Substitutions in a minibinder against 6-carboxy-5,6,7,8-tetrahydropterin synthase

Target, bacterial 6-carboxy-5,6,7,8-tetrahydropterin synthase: MYYVRKRLEISAAHQLELSYPSKCTNLHGHNWIITVECRARELNADGMVVDFTKIKELVMDRLDHAVINDVIDCNPTAENIARWIVDTVPNCWRCEVQESEGNVAIYEKD

Starting minibinder, 72 residues: GSNLSEEEEYERAREHADKFFEKNPKYLESEEKINQFIMAVYDIMREKYGADLDVEALKAFARRQAEAVKAR

This is the structural model for those sequences.
Amino acid sequence: MYYVRKRLEISAAHQLELSYPSKCTNLHGHNWIITVECRARELNADGMVVDFTKIKELVMDRLDHAVINDVIDCNPTAENIARWIVDTVPNCWRCEVQESEGNVAIYEKD
Amino acid sequence: GSNLSEEEEYERAREHADKFFEKNPKYLESEEKINQFIMAVYDIMREKYGADLDVEALKAFARRQAEAVKAR
Repeated sequence: MYYVRKRLEISAAHQLELSYPSKCTNLHGHNWIITVECRARELNADGMVVDFTKIKELVMDRLDHAVINDVIDCNPTAENIARWIVDTVPNCWRCEVQESEGNVAIYEKD
Repeated sequence: GSNLSEEEEYERAREHADKFFEKNPKYLESEEKINQFIMAVYDIMREKYGADLDVEALKAFARRQAEAVKAR
């Protein structure tokens, strides 16, 4: 099994839909740290699990300097962002999304 | 490293704020949206750069960007 990992640092805004009053329902911003992990049994014709440039294109280029609500079609919690990345990036099996220092969400495929 | 002068750090914070305004023009369409968006951008810039950009300076910049869009 081959594994690759890419760490991304993005600046992005979001707002949450919550069933209770919270400051998070107002538009606010974070400097996010995202760790994208991909794996494959076999490398592609170019000898890669996935091109690191493709991860940048699919995640960094879409989320950096964005309002995340306009990029993903669900309530953009750190958990849902992690899941969206796993579902979007080829061969991705795990994503860690740090919203702020000490606050990390993880989504992992079976 | 971070051997940038204080002026260069301030310019980088402005460039990042400008990217936010350019990438998200729909949030510049009303005073209410500008105010909400500016607070999000301010949070990001203060944490990342420690830049002393005041909220009113950012609002003025966002309003100029909105006027540029309308003038098309």

The site on the target combines a strand surface (Ser11 to Ala13 and His28 to Asn31) with the loop residues Leu27 and Asp64 to Val67, flanked by the helical Asp61 and Asp70. Helix 1 of the binder and the loop after it gather around target His65, helix 2 faces Asp70, and helix 3 runs from Leu27 across the strands.

All structures are computed, and each effect on binding reflects a prediction model's assessment of the interface rather than a measurement. Each mutant is made from and compared with the baseline, the best design so far, which is initially the starting sequence.

1. F37W leaves predicted affinity about the same. Phe37, in binder helix 3, rests against target Leu27 and Val67, whereas the larger Trp only grazes Leu27. Binder Tyr27 loses its hold on target Asp70, while binder Gln36 reaches Leu27 and binder Asp43 bonds to the backbone of target Gly29. These gains may offset the losses, and the baseline is unchanged.

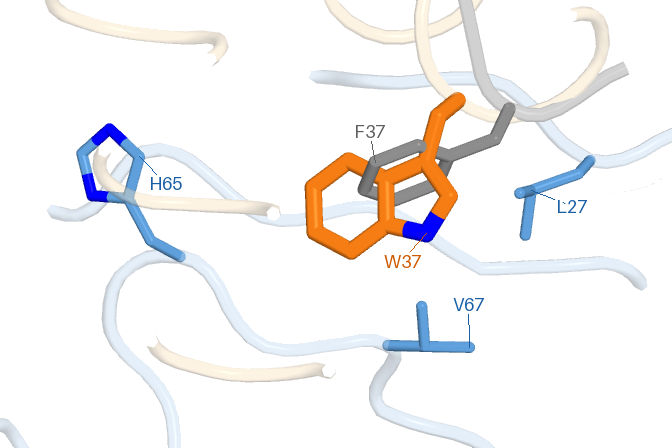
F37W beside target Leu27, His65 and Val67, with the old side chain in gray, the new one in orange and target residues in blue. Dashes in these pictures mark polar contacts in a single prediction; the discussion ignores those that don't recur across predictions.

2. E47D is neutral in the calculation. Glu47 of binder helix 3 hydrogen-bonds to target Asn31, which Asp, one methylene shorter, scarcely reaches. That bond appears to contribute little. Glu47 stays.

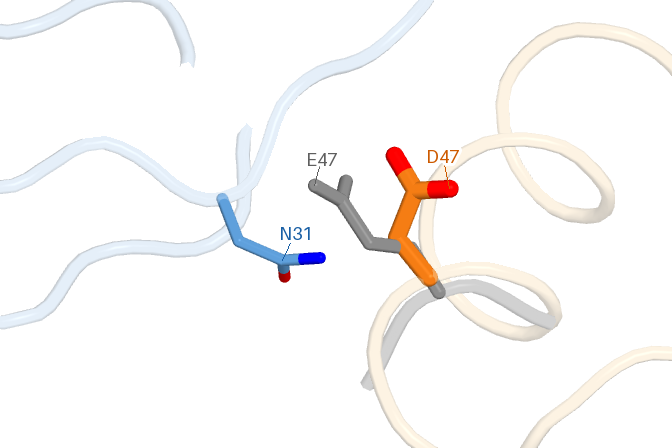
E47D with target Asn31.

3. I44N is predicted to weaken binding. Ile44, in binder helix 3, lies across target Ser11, Ala12, Gly29 and His30. Asn keeps the main-chain hydrogen bond to target Asn31 and adds a bond to the backbone of His30, but packs only against Gly29. The new polar contact probably cannot repay the loss of nonpolar cover over the strands, and the substitution is dropped.

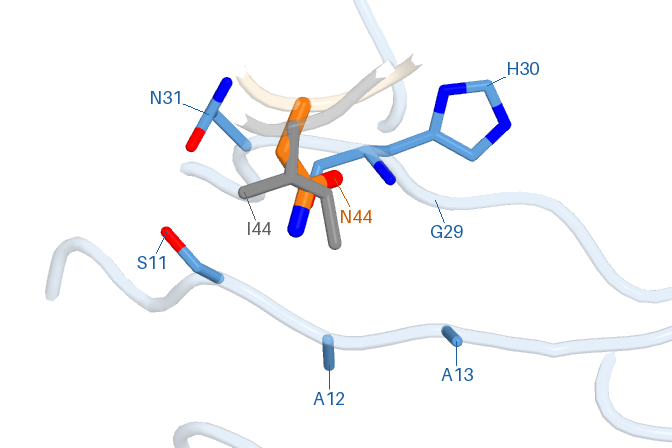
I44N with target Ser11 to Ala13 and Gly29 to Asn31.

4. With F20S, D43S and K48Q together, predicted affinity falls. The ring of Phe20 in binder helix 1 spans target Ser11, Ala12 and His65, while Ser barely reaches His65. In helix 3, Ser43 gains a hydrogen bond to the backbone of target Gly29, and Gln48 stays against target Asn31 but lacks the bond from Lys to Ser11. Removal of the ring is a plausible cause, although the substitutions are not separated. None is kept.

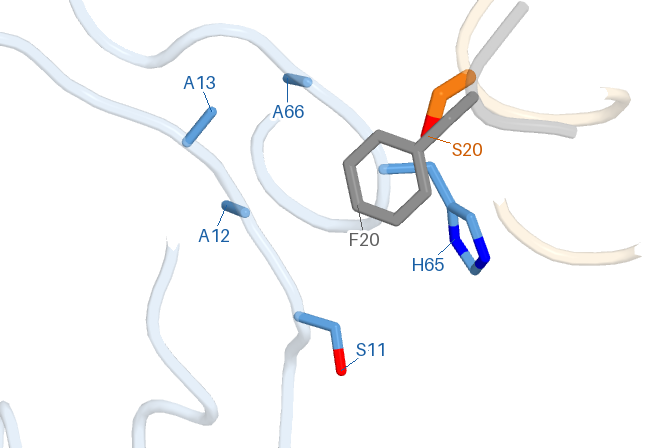
F20S with target Ser11, Ala12, Ala13, His65 and Ala66.

5. The combination of H16R, N24D and E47W is strongly disfavored by the calculation. Binder Asn24, in the loop after helix 1, hydrogen-bonds to the backbone of target His65 and Val67. Asp lacks the amide donor, loses these bonds and puts a negative charge near target Asp70. Binder Arg16 keeps the contacts with His65 and adds a bond to target Ser11, while binder Trp47 gives up the bond to Asn31. N24D offers the clearest chemical explanation, but its share is not isolated. The baseline stands.

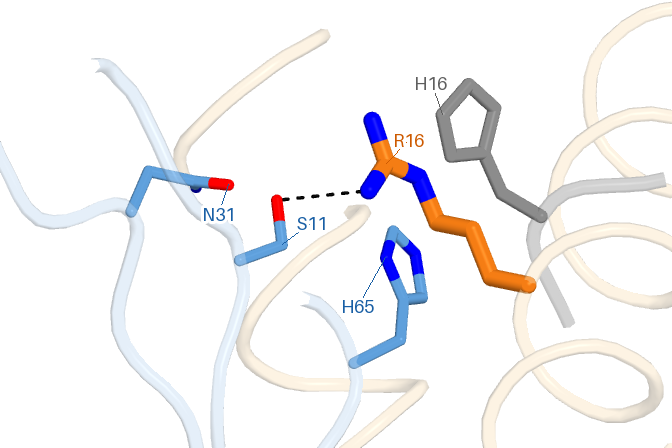
H16R with target Ser11, Asn31 and His65.

6. N24K is expected to hurt binding. Lys makes no stable contact with the target, so the bonds to the backbone of His65 and Val67 disappear, as does the salt bridge from binder Lys26 to target Asp70. A positive charge is thus no replacement for Asn, which suggests that the short amide's hydrogen-bonding geometry is what matters. Asn24 is retained.

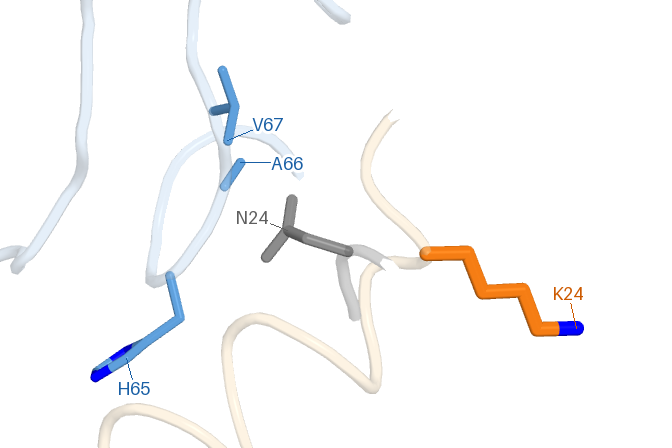
N24K with target His65, Ala66 and Val67.

7. K19N makes no appreciable difference to predicted binding. Lys19 in binder helix 1 leans on target His65, and Asn does the same. Neither the length nor the charge of Lys seems necessary for this contact. The baseline does not change.

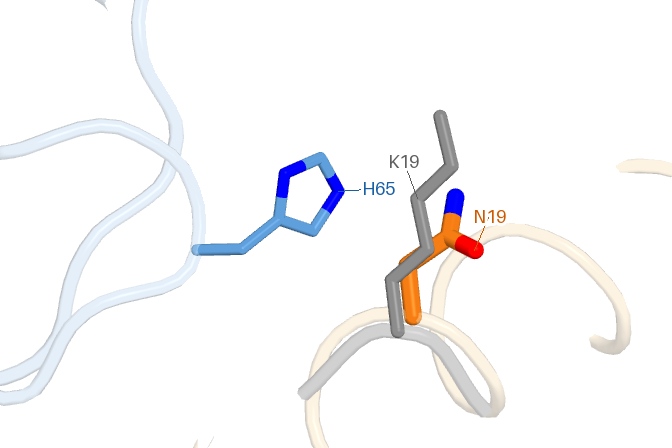
K19N with target His65.

8. With N24L, predicted affinity falls sharply. Leu is close to Asn in size and sits against target Ala66 and Val67, but its side chain cannot hydrogen-bond to the loop's backbone. Binder Tyr27 also loses its packing with target Leu27 and its bond to Asp70. Leu may be covering polar backbone groups without satisfying them, and together with the Asp and Lys mutants it points to a specific need for the amide. It is not carried forward.

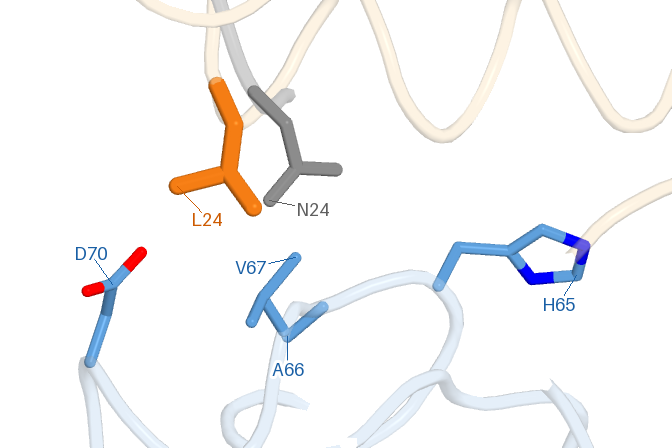
N24L with target His65, Ala66, Val67 and Asp70.

9. K19L is neither favored nor disfavored by the calculation. Leu lies against target His65 as Lys and Asn do, so this contact appears to accept quite different chemistries. Lys19 remains.

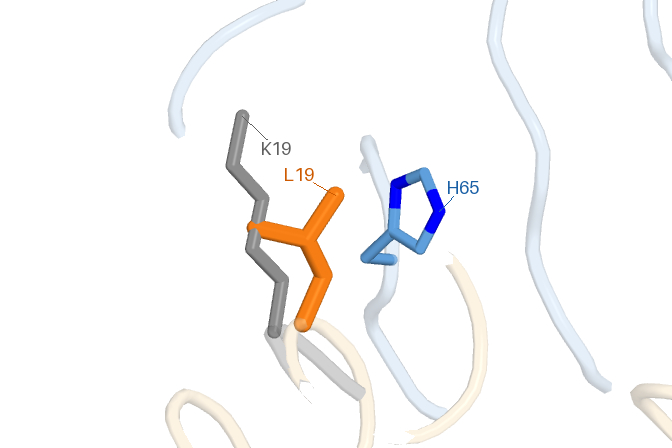
K19L with target His65.

10. H16I has little effect on predicted affinity. His16 in binder helix 1 both packs against and hydrogen-bonds to target His65, whereas Ile only brushes it. Binder Phe20 trades its contact with target Ser11 for Ala13, binder Tyr27 releases Asp70, and binder Asp43 gains a bond to the Gly29 backbone. The His16 contacts seem dispensable, or are compensated by these shifts. The substitution is not adopted.

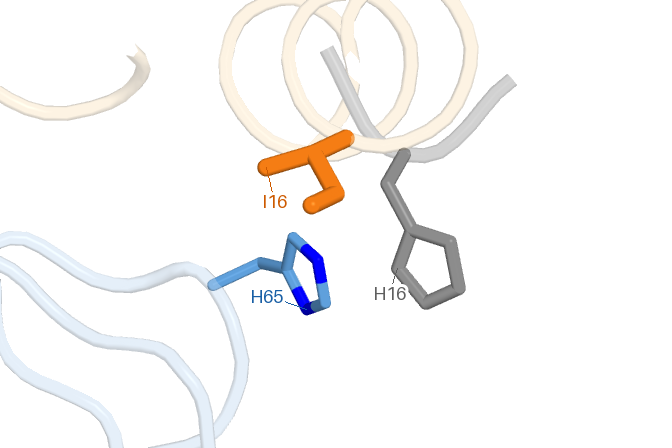
H16I with target His65.

11. I44H is predicted to weaken binding greatly. His hydrogen-bonds to target Ser11 and touches Ser11 and Asn31, but gives up the packing of Ile against Ala12, Gly29 and His30, along with the main-chain bond to Asn31. Binder Ala40 also parts from target Leu27. As with Asn, a new polar bond does not compensate, so this surface probably prefers a branched aliphatic side chain. Ile44 stays.

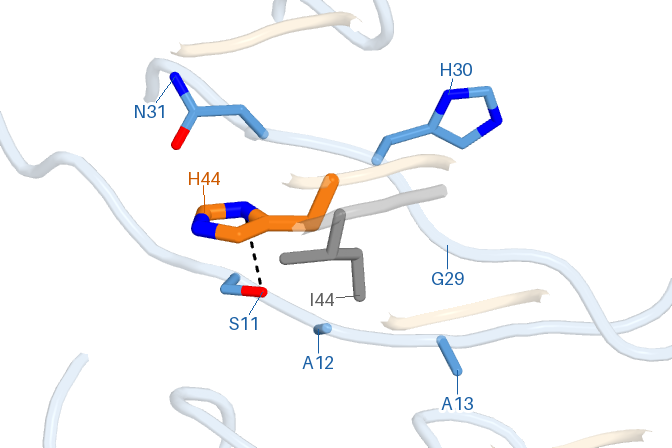
I44H with target Ser11 to Ala13 and Gly29 to Asn31.

12. The calculation disfavors the mutant carrying F20Q, K26R and K48N. Binder Gln20 still touches target His65 and bonds to the backbone of Ser11, but the ring's packing against Ser11 and Ala12 is gone. Binder Arg26 preserves the salt bridge to target Asp70, and binder Asn48 bonds to Asn31 in place of Ser11. Loss of Phe20 is again a likely cause, though both mutants that remove it also replace Lys48 and lose the contacts of binder Tyr27 with Asp70. All three substitutions are dropped.

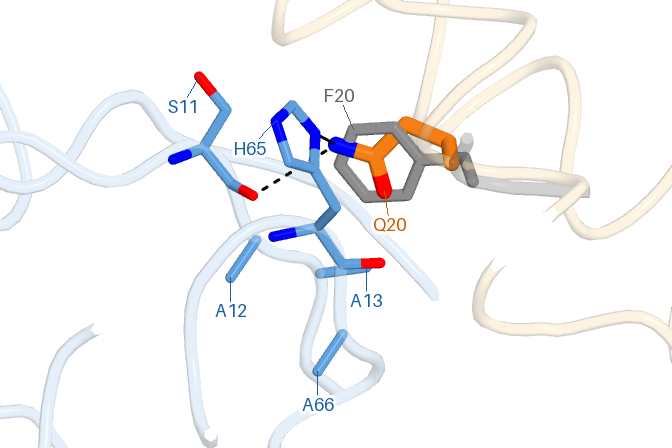
F20Q with target Ser11, Ala12, Ala13, His65 and Ala66.

13. N35D is predicted to strengthen binding. Neither Asn nor Asp at this position in binder helix 3 makes a lasting contact with the target. Nearby, binder Lys33 gains a hydrogen bond to target Gln15, and binder Gln36 meets target Asn26 and bonds to the backbone of Leu27. Binder Ala40 and Ile44 lose contact with target Leu27 and Ala12, respectively. The effect is presumably indirect, perhaps through the seating of the early part of the helix. This mutant becomes the baseline.

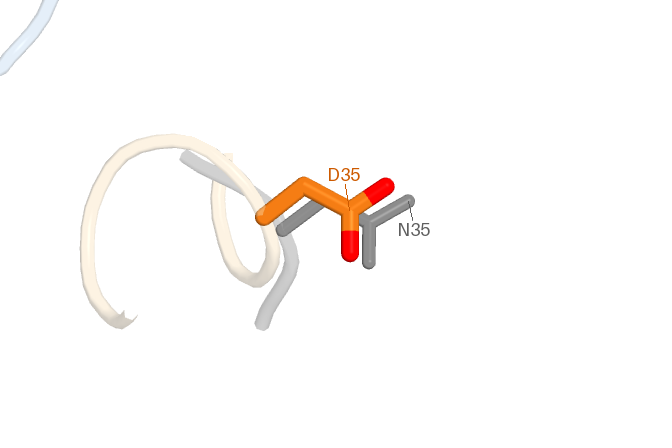
N35D, with no target residue close enough to be drawn.

14. H16I, K19E and K23R together are expected to hurt binding. In binder helix 1, Ile16 barely reaches target His65, and Glu19 keeps its His65 contact but brings a negative charge close to target Asp64. Arg23 extends the backbone bonding of Lys from target Asp64 to Asp61 and Arg62. The recently gained contacts of binder Lys33 and Gln36 are lost. Since H16I and uncharged residues at position 19 are neutral on the earlier baseline, repulsion at Glu19 is a reasonable suspect, although Arg23 cannot be excluded. The baseline remains the N35D mutant.

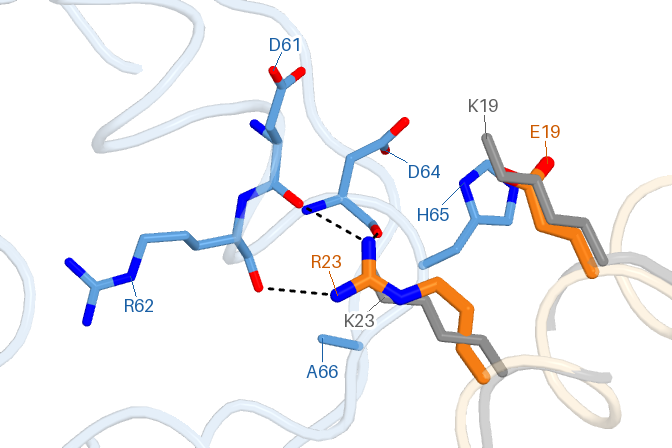
K23R and K19E with target Asp61, Arg62, Asp64, His65 and Ala66.

15. Predicted affinity rises with Q65E. This position in binder helix 4 has no persistent target contact before or after. Binder Asn24 gains packing against target Ala66, and binder Lys26 against Asp70. The contacts of binder Lys33 and Gln36 vanish here too, so they seem not to be essential. The contacts do not clearly explain the improvement. Q65E joins N35D in the baseline.

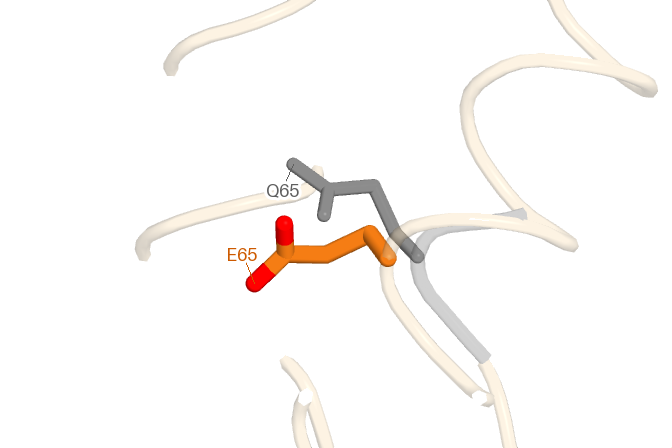
Q65E, with no target residue near enough to be shown.

16. The combination of F37I, A62L and E67A is favored by the calculation. Binder Ile37 only skims target Leu27 and Val67, where Phe packs, and positions 62 and 67 in binder helix 4 make no stable target contact in either form. Binder Phe20, Lys23 and Gln36 gain packing against target Ala13, Ala66 and Leu27, respectively, while binder His16, Phe20 and Lys26 lose it against His65, Ser11 and Asp70. A change in the binder's internal packing is possible, but no single substitution can be credited. All three are carried forward.

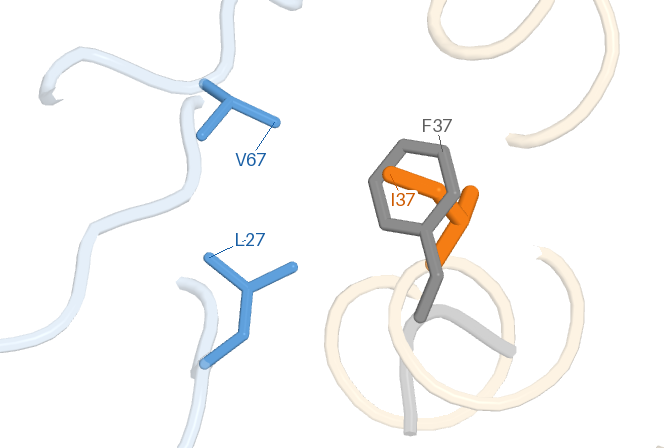
F37I with target Leu27 and Val67.

17. K19Y leaves predicted binding essentially unchanged. Tyr rests on target His65 as Lys does, and the aromatic ring brings no evident benefit, in line with the tolerance for Asn and Leu. The baseline keeps Lys19.

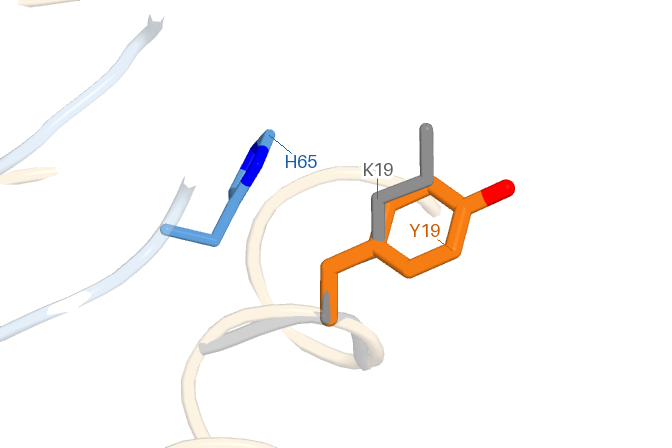
K19Y with target His65.

The best design of the series is mutant 16, which carries N35D, F37I, A62L, Q65E and E67A. Its predicted binding is far better than that of the starting design, and its interface is modelled with confidence.

Final sequence: GSNLSEEEEYERAREHADKFFEKNPKYLESEEKIDQIIMAVYDIMREKYGADLDVEALKAFLRREAAAVKAR

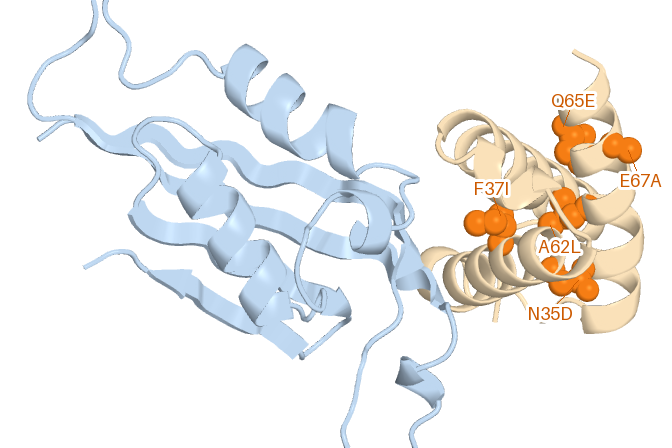
The final complex, with the target in pale blue, the binder in pale orange and the side chains that differ from the start as orange spheres.

Against this target, the predictions most clearly favor a short amide at binder position 24 and a branched nonpolar side chain at position 44. Asn24 hydrogen-bonds to the backbone of target His65 and Val67, and Ile44 covers target Ser11, Gly29 and His30. An aromatic ring at binder position 20, bridging target Ala12 and His65, also appears preferred, though its contribution is not separated from that of Lys48. The final design also keeps binder Lys23 on the backbone of target Asp61 and Asp64, and binder Lys26 paired with Asp70, neither of which is tested alone.

Binder positions 16, 19, 37 and 47 tolerate the single substitutions tried. The predicted gains come from Asp35, Glu65 and the combination of Ile37, Leu62 and Ala67, all with little or no target contact, so positions outside the interface are worth varying once its core is in place. The predictions argue against polar replacements for binder Ile44, against charged or purely nonpolar replacements for Asn24 and, less certainly, against small or polar residues at position 20 and acidic side chains close to target Asp64 or Asp70.